Scientist: The target is a carbonic anhydrase from a Candidatus Magasanikbacteria bacterium: MAKQIESALVRCMDYRLTSRVNTWMEEQGIMDMCDIISLAGASQAVVVDVDSPDARCLLRQIRLAKELHGIQTLYLMHHTDCGAYGGHGAFENETQEQEKHIADMHKAKKLIEEQFDTLSVVCVLAVMTSDTDIDFVEQE

The starting binder is a nanobody: EVQLVESGGGQVETGGSLRLSCQASGSTSDIIVMAWFRQRPGKEREFVATIWIIDDYTTYGSSVKGRFTISRDNAKSTVYLQMNSLKPEDTAVYYCYANYLGRESWGQGTQVTVSS

Structure prediction before any mutation:
Amino acid sequence: MAKQIESALVRCMDYRLTSRVNTWMEEQGIMDMCDIISLAGASQAVVVDVDSPDARCLLRQIRLAKELHGIQTLYLMHHTDCGAYGGHGAFENETQEQEKHIADMHKAKKLIEEQFDTLSVVCVLAVMTSDTDIDFVEQE
Amino acid sequence: EVQLVESGGGQVETGGSLRLSCQASGSTSDIIVMAWFRQRPGKEREFVATIWIIDDYTTYGSSVKGRFTISRDNAKSTVYLQMNSLKPEDTAVYYCYANYLGRESWGQGTQVTVSS
Repeated sequence: MAKQIESALVRCMDYRLTSRVNTWMEEQGIMDMCDIISLAGASQAVVVDVDSPDARCLLRQIRLAKELHGIQTLYLMHHTDCGAYGGHGAFENETQEQEKHIADMHKAKKLIEEQFDTLSVVCVLAVMTSDTDIDFVEQE
Repeated sequence: EVQLVESGGGQVETGGSLRLSCQASGSTSDIIVMAWFRQRPGKEREFVATIWIIDDYTTYGSSVKGRFTISRDNAKSTVYLQMNSLKPEDTAVYYCYANYLGRESWGQGTQVTVSS
């Protein structure tokens, strides 16, 4: 039984993501070949305190995906209107909200790549244009 | 449930300063963010500043950045808005806001009047 896959996805637990993220994974060619790691706020815990219980849990799951399944790419996905960030209402506007998520994803990418030097982290922002419509934007 | 009580409003001349306070009570451990909004005469309620409880990260509305500072005292579940270099256009009712696990609470508001 071959257990080798190419990627894992870290995403928020938000139920609005499930259908559209599955479609996105099909478009990337990773559907059914991608471990899923889901928790509120995605990588927020790692950015705030890498030694917190949630951060340790996330990092352990990444290590397992790498060691057991041989993943080479980690997709790190945040979404706008995230409850762990206080939703849209915590920000003045869409630009301010997206900038916060992008900055946190880049910090998390740096921390993760430092711990897993053979792992490539790709940041993706899921921009919620409604409860059912999402634009997925890969970040540099 | 979270209840919010504002204080510190009043009348001040242009260029002056005021400090608003907002004390939270109830389920305060569930709070994700606390913020200030304001409603200017004849206008919709607008964003002023937010502070994230988890890490004290702050953001500001473009019209107040550099003049207003949001801060908090964790021991008292209190959030402050230090308002400096006040202008007549800062005249508004200022509302304290909290998001706690997807629920929202608003204070009753405190009037700030900046005279010419």

Where do they meet?

Colleague: Mainly along the target's Tyr85, Ala90, Phe91, Glu92, Gln96 and Lys100, plus Val48, a mix of helix and loop. The binder uses CDR1, CDR2 and nearby framework, numbered sequentially. Every structure and change in binding here is computed, not measured.

Scientist: How would W52Y, in CDR2, change engagement with the target?

Colleague: It greatly weakens predicted engagement. The binder's Trp52 hydrogen-bonds to the backbone of target Tyr85 and rests against Ala90 and Phe91. With tyrosine, no reliable pose emerges, suggesting that its smaller ring is a poor substitute for the indole.

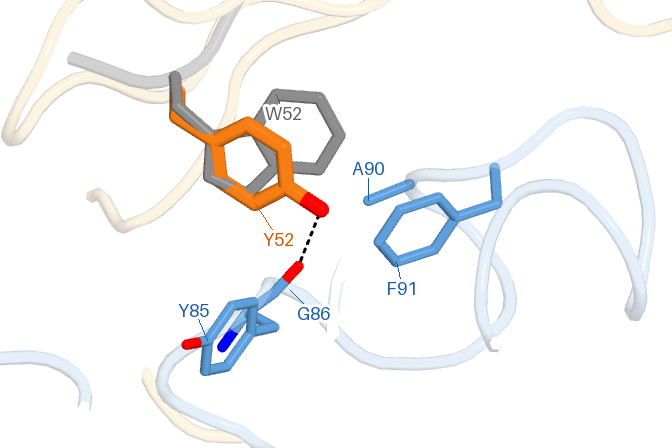
W52Y near target Tyr85, Ala90 and Phe91, with the old side chain gray, the new one orange and target residues blue. Only one of the repeated predictions is pictured each time, with dashes for its possible hydrogen bonds; the description keeps to bonds found in a majority of the models.

Scientist: With D55N, also in CDR2, is binding tightened or loosened?

Colleague: Tightened, by the look of the prediction. The binder's Asp55 only grazes target Val48 and Lys100, whereas Asn55 settles against Val48. A neutral amide probably suits that hydrophobic neighbor better than a charge does. This design becomes the incumbent.

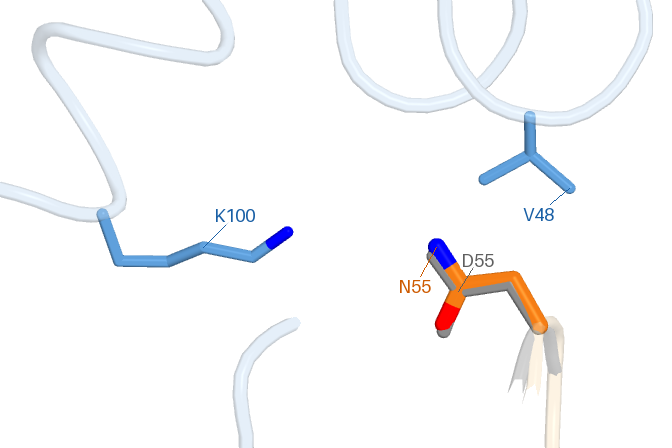
D55N beside target Val48 and Lys100.

Scientist: Tell me whether V33A, in CDR1, affects binding.

Colleague: It seems to: predicted binding weakens sharply. The binder's Val33 leans on target Ala90, and alanine leaves the placement uncertain. In this design, valine's two methyl groups may provide needed support.

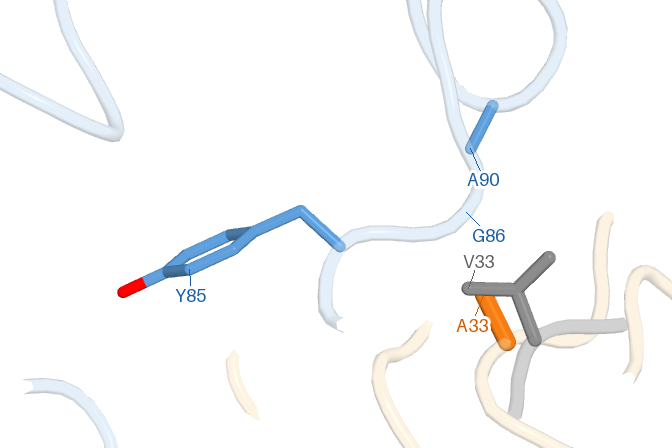
V33A near target Tyr85, Gly86 and Ala90.

Scientist: Does binding survive W52F with N55Y intact?

Colleague: No, it weakens in the model. The binder's Tyr55 keeps the contact with target Val48 and adds hydrogen bonds to Lys100 and Asp104. But its Phe52, lacking a donor, loses the bond to target Tyr85, along with the Ala90 contact. Those losses may outweigh the gains, though the edits aren't separated.

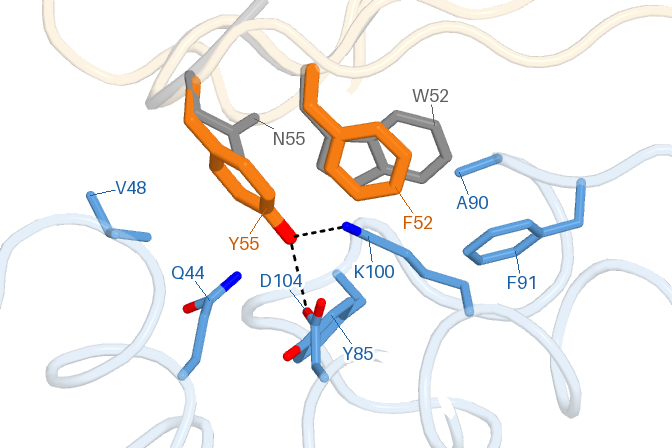
W52F and N55Y among target Val48, Tyr85, Phe91, Lys100 and Asp104.

Scientist: After I32V, V33F, Y57R and N99D, does binding go down?

Colleague: Yes, predicted binding falls steeply, with no dependable pose. In the incumbent, binder Ile32 skims target residues 83 to 86, while Val33, Tyr57 and CDR3's Asn99 meet target Ala90, Lys100 and Gly86, respectively. Phenylalanine could crowd Ala90 and arginine could repel Lys100, but no single edit can be blamed.

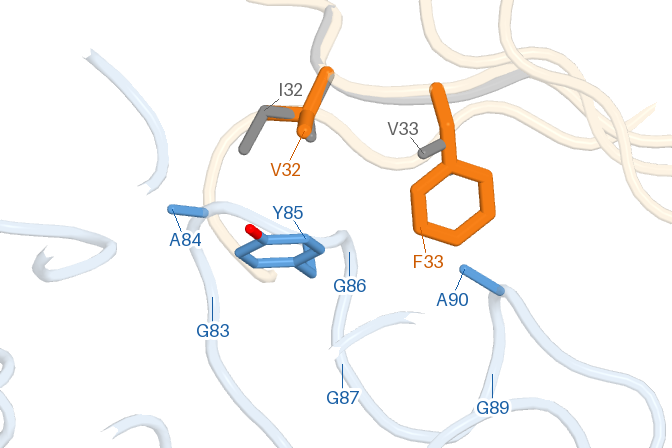
V33F and I32V, laid onto the earlier design's pose, near target Ala84, Tyr85, Gly86 and Ala90.

Scientist: Is the binder worse than the incumbent after V33A, W52F, I53S and T58Q?

Colleague: Yes, it is predicted to bind worse, and its placement is unresolved. Binder Ile53 and Thr58 have no stable contacts to lose. Suspicion falls more on shrinking Val33 and Trp52, which both touch target Ala90.

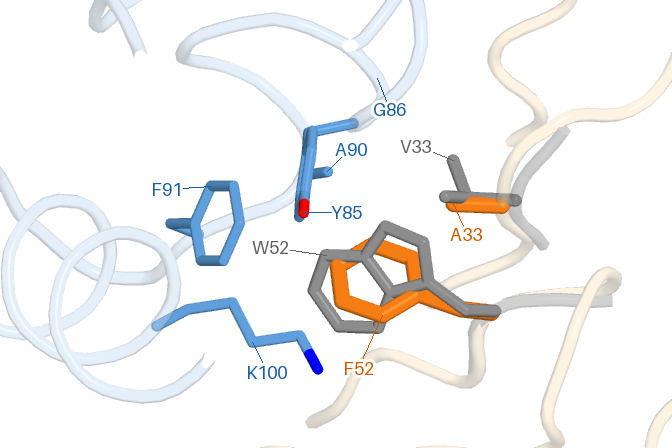
W52F and V33A near target Tyr85, Ala90 and Phe91.

Scientist: How would L101Y, in CDR3, change engagement?

Colleague: It leaves predicted engagement about unchanged. The binder's Leu101 makes no lasting contact, and tyrosine just brushes target Gly83 and Ala84, apparently too lightly to matter. The incumbent stays.

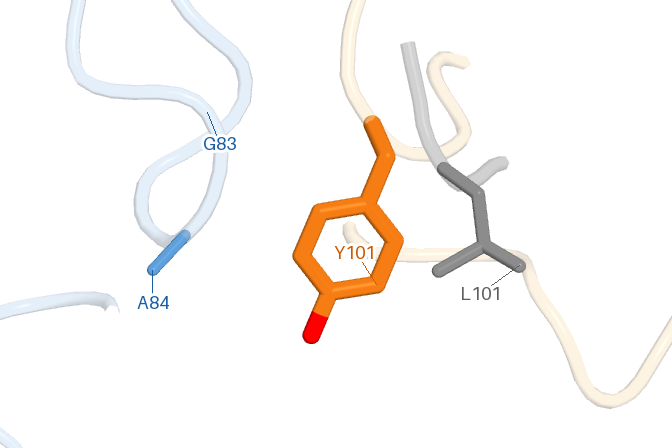
L101Y beside target Gly83 and Ala84.

Scientist: With V33A and L101Y together, is binding tightened or loosened?

Colleague: Much loosened, according to the model, which finds no convincing pose. This resembles V33A alone, so the binder's Tyr101 apparently cannot make up here for shortening the side chain facing target Ala90.

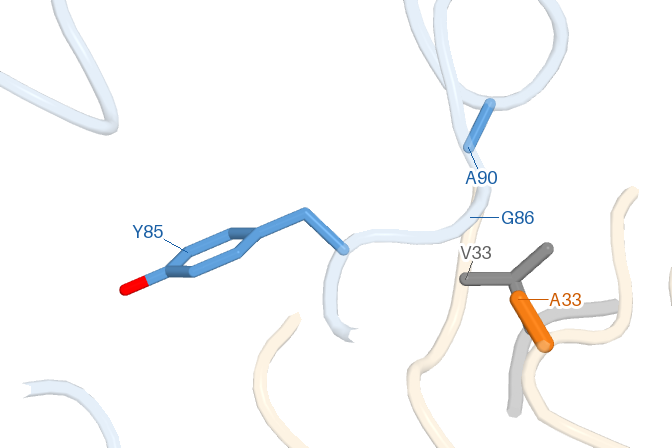
V33A near target Tyr85, Gly86 and Ala90.

Scientist: Tell me whether I32V, I54P, N55E and Y57F affect binding.

Colleague: They seem to: computed binding weakens greatly, and the pose is indeterminate. Binder Ile54 and Asn55 normally lie against target Val48. Proline might distort CDR2, and glutamate brings charge back beside that valine. The milder edits, facing target residues 83 to 86 and Lys100, can't be judged separately.

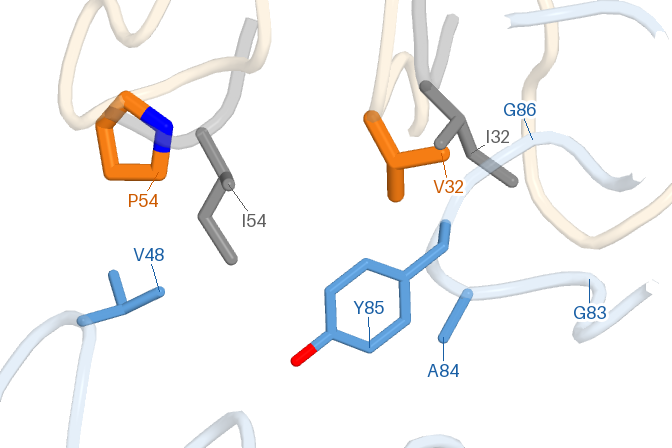
I32V and I54P near target Val48, Ala84 and Tyr85.

Scientist: Does binding survive I32L with T50F intact?

Colleague: No, it is expected to weaken severely, with no trustworthy pose. The binder's Thr50, in CDR2, touches target Ala90 and hydrogen-bonds to its backbone. Phenylalanine removes the hydroxyl and adds bulk, a likelier cause than reshaping the lightly engaged binder Ile32.

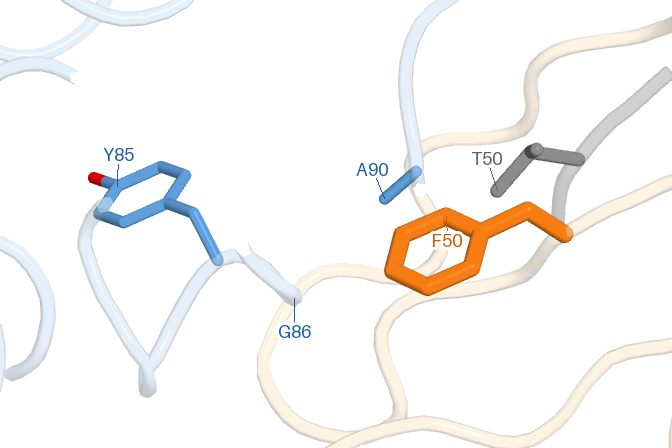
T50F near target Tyr85, Gly86 and Ala90.

Scientist: After Y57D and Y97I, does binding go down?

Colleague: No, predicted binding goes up substantially. Where binder Tyr57 merely lies against target Lys100, Asp57 forms a salt bridge, despite the like charge of target Asp104 nearby. In CDR3, Ile97 gives up a faint contact with target Gly89. Binder Trp52 trades target Ala90 for Lys100, while framework Phe47 reaches Ala90 and Ser62 adds a hydrogen bond to target Glu92. The salt bridge is a plausible driver, though it isn't isolated. Both edits enter the incumbent.

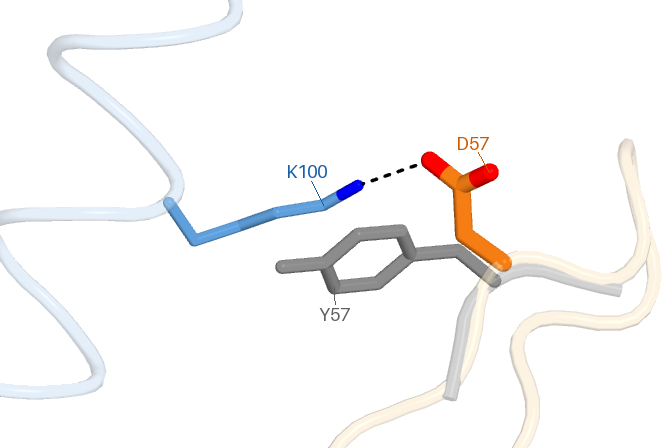
Y57D beside target Lys100.

Scientist: Is the binder worse than that incumbent after I32V, V33A, Y100E and L101Y?

Colleague: No, it is predicted to bind better. Binder Val32 now sits against target Ala84, Tyr101 covers Gly83 and Ala84, and Asn99 gains a hydrogen bond to the backbone of target Gly86. The binder's Ala33 gives up valine's contacts with target Gly86 and Ala90, and its position 100 stays unengaged. V33A's cost evidently depends on context; perhaps the strengthened interface no longer needs that support. All four edits carry forward, with the credit shared.

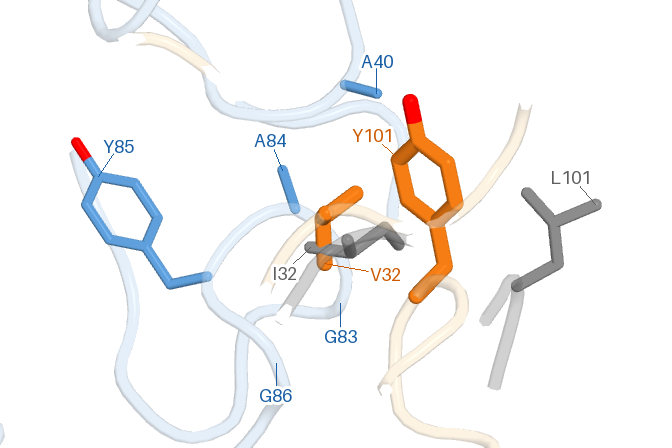
I32V and L101Y near target Gly83, Ala84 and Tyr85.

Scientist: How would W52F with D57Y change engagement?

Colleague: It weakens modelled engagement considerably. Binder Phe52 touches target Ala90 but loses the Tyr85 backbone bond and the Lys100 contact. Binder Tyr57 still meets that lysine, without a salt bridge, and Val32 leaves target Ala84. Ring contacts seem unable to replace the two polar links.

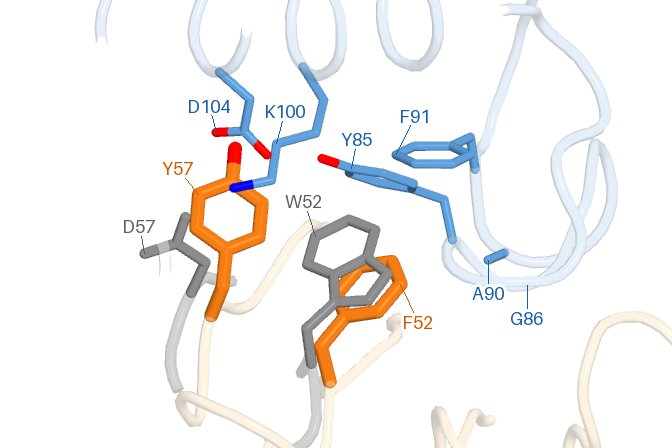
W52F and D57Y among target Tyr85, Ala90, Phe91, Lys100 and Asp104.

Scientist: With Y101L and G102A, is binding tightened or loosened?

Colleague: Loosened, the prediction suggests. Binder Leu101 only grazes target Gly83, where tyrosine covers Ala84 too. Binder Ala102 loses glycine's faint contacts with target Gly83 and Gly86, and Asn99 loses its hydrogen bond. The ring, glycine's flexibility or both may help seat CDR3.

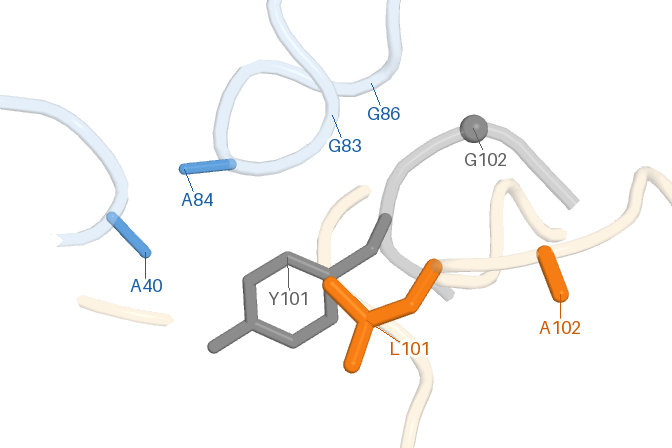
Y101L and G102A near target Gly83, Ala84 and Gly86.

Scientist: Tell me whether W52Y, T59R, N99Q and Y101M affect binding.

Colleague: They seem to: predicted binding drops a long way. Binder Tyr52 keeps the bond to target Tyr85 but loses Lys100. In CDR2, Arg59 forfeits threonine's hydrogen bond to target Gln96 and brings positive charge near Lys100. Binder Gln99 loses the bond to target Gly86, while Met101 preserves the Gly83 and Ala84 contacts. Asp57's unfavorable approach to target Asp104 disappears, but the losses together appear to dominate.

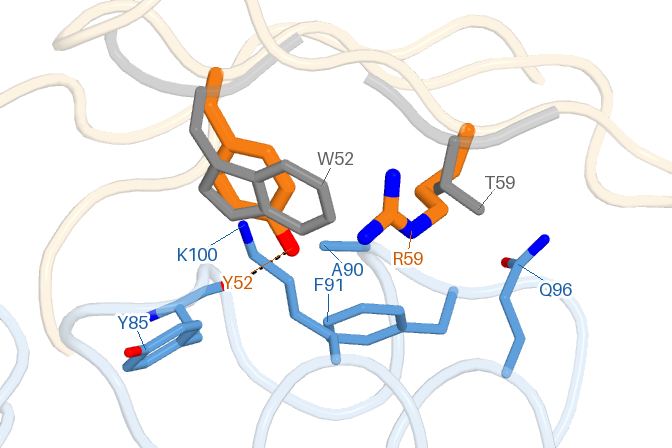
W52Y and T59R among target Tyr85, Phe91, Gln96 and Lys100.

Scientist: Does binding survive Y101E with G102H intact?

Colleague: No, it weakens in the prediction. Binder Glu101 keeps target Gly83 but loses Ala84, and His102 only skims target Asp14, Arg16 and Gly83. Binder Asn99 again loses its bond to target Gly86. A carboxylate may suit this small nonpolar patch poorly, or replacing glycine may shift the loop.

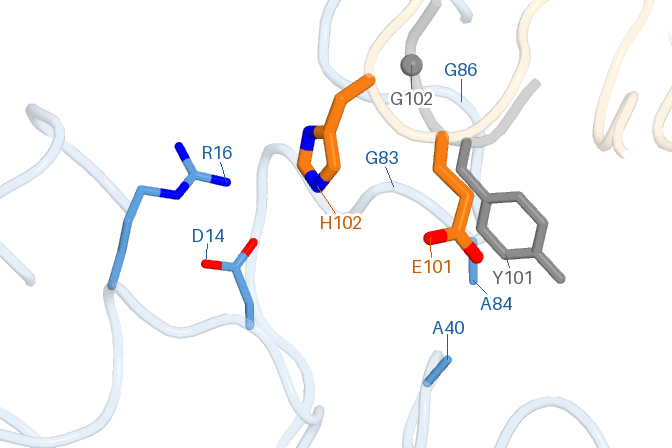
Y101E and G102H near target Asp14, Arg16, Gly83 and Ala84.

Scientist: After T59P, does binding go down?

Colleague: Yes, it is predicted to go far down. Binder Pro59 still touches target Gln96, but threonine's hydrogen bond is gone. Proline also lacks a backbone NH and may disturb the strand, so the hydroxyl needn't be the whole explanation.

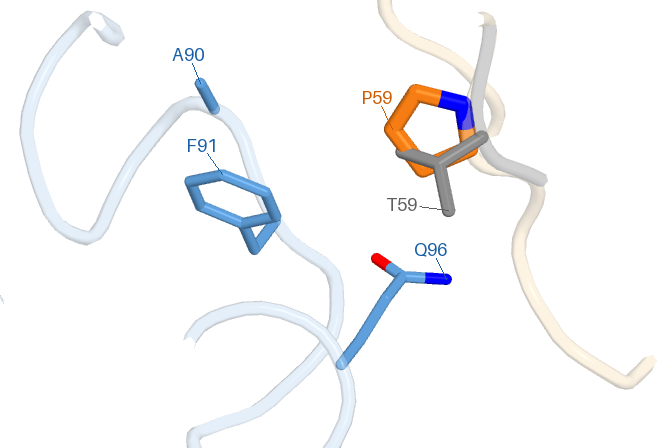
T59P near target Ala90, Phe91 and Gln96.

Scientist: Which design is best overall?

Colleague: The one carrying I32V, V33A, D55N, Y57D, Y97I, Y100E and L101Y, predicted to bind far better than the start, with a confidently modelled interface: EVQLVESGGGQVETGGSLRLSCQASGSTSDIVAMAWFRQRPGKEREFVATIWIINDDTTYGSSVKGRFTISRDNAKSTVYLQMNSLKPEDTAVYYCIANEYGRESWGQGTQVTVSS

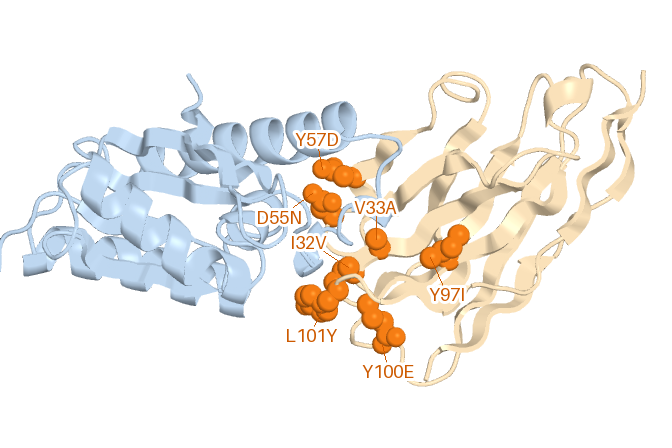
The final complex, with the target pale blue, the binder pale orange and side chains that differ from the start as orange spheres.

Scientist: What does this target want from a binder?

Colleague: The predictions favor hydrogen bonds to its backbone, supported by close nonpolar contact. That means binder Trp52 at target Tyr85 and Phe91, Thr50 at Ala90, and Asn99 at Gly86. They also favor binder Thr59 bonding to target Gln96, an acidic Asp57 opposite Lys100, and uncharged Ile54 and Asn55 against Val48. Framework Phe47, Tyr60 and Ser62 hold target residues 90 to 92 and Gln96, though no edit tests them. In the final setting, binder Val32 and Tyr101 cover the target's Gly83 and Ala84 patch, with Gly102 retained alongside.

On the binder, the predictions argue against smaller rings at 52 and proline at 59. Less certainly, since these come in combinations, they discourage bulk at 50, proline at 54 and positive charge near target Lys100. Alanine at binder position 33 is tolerated only in the design with added contacts elsewhere.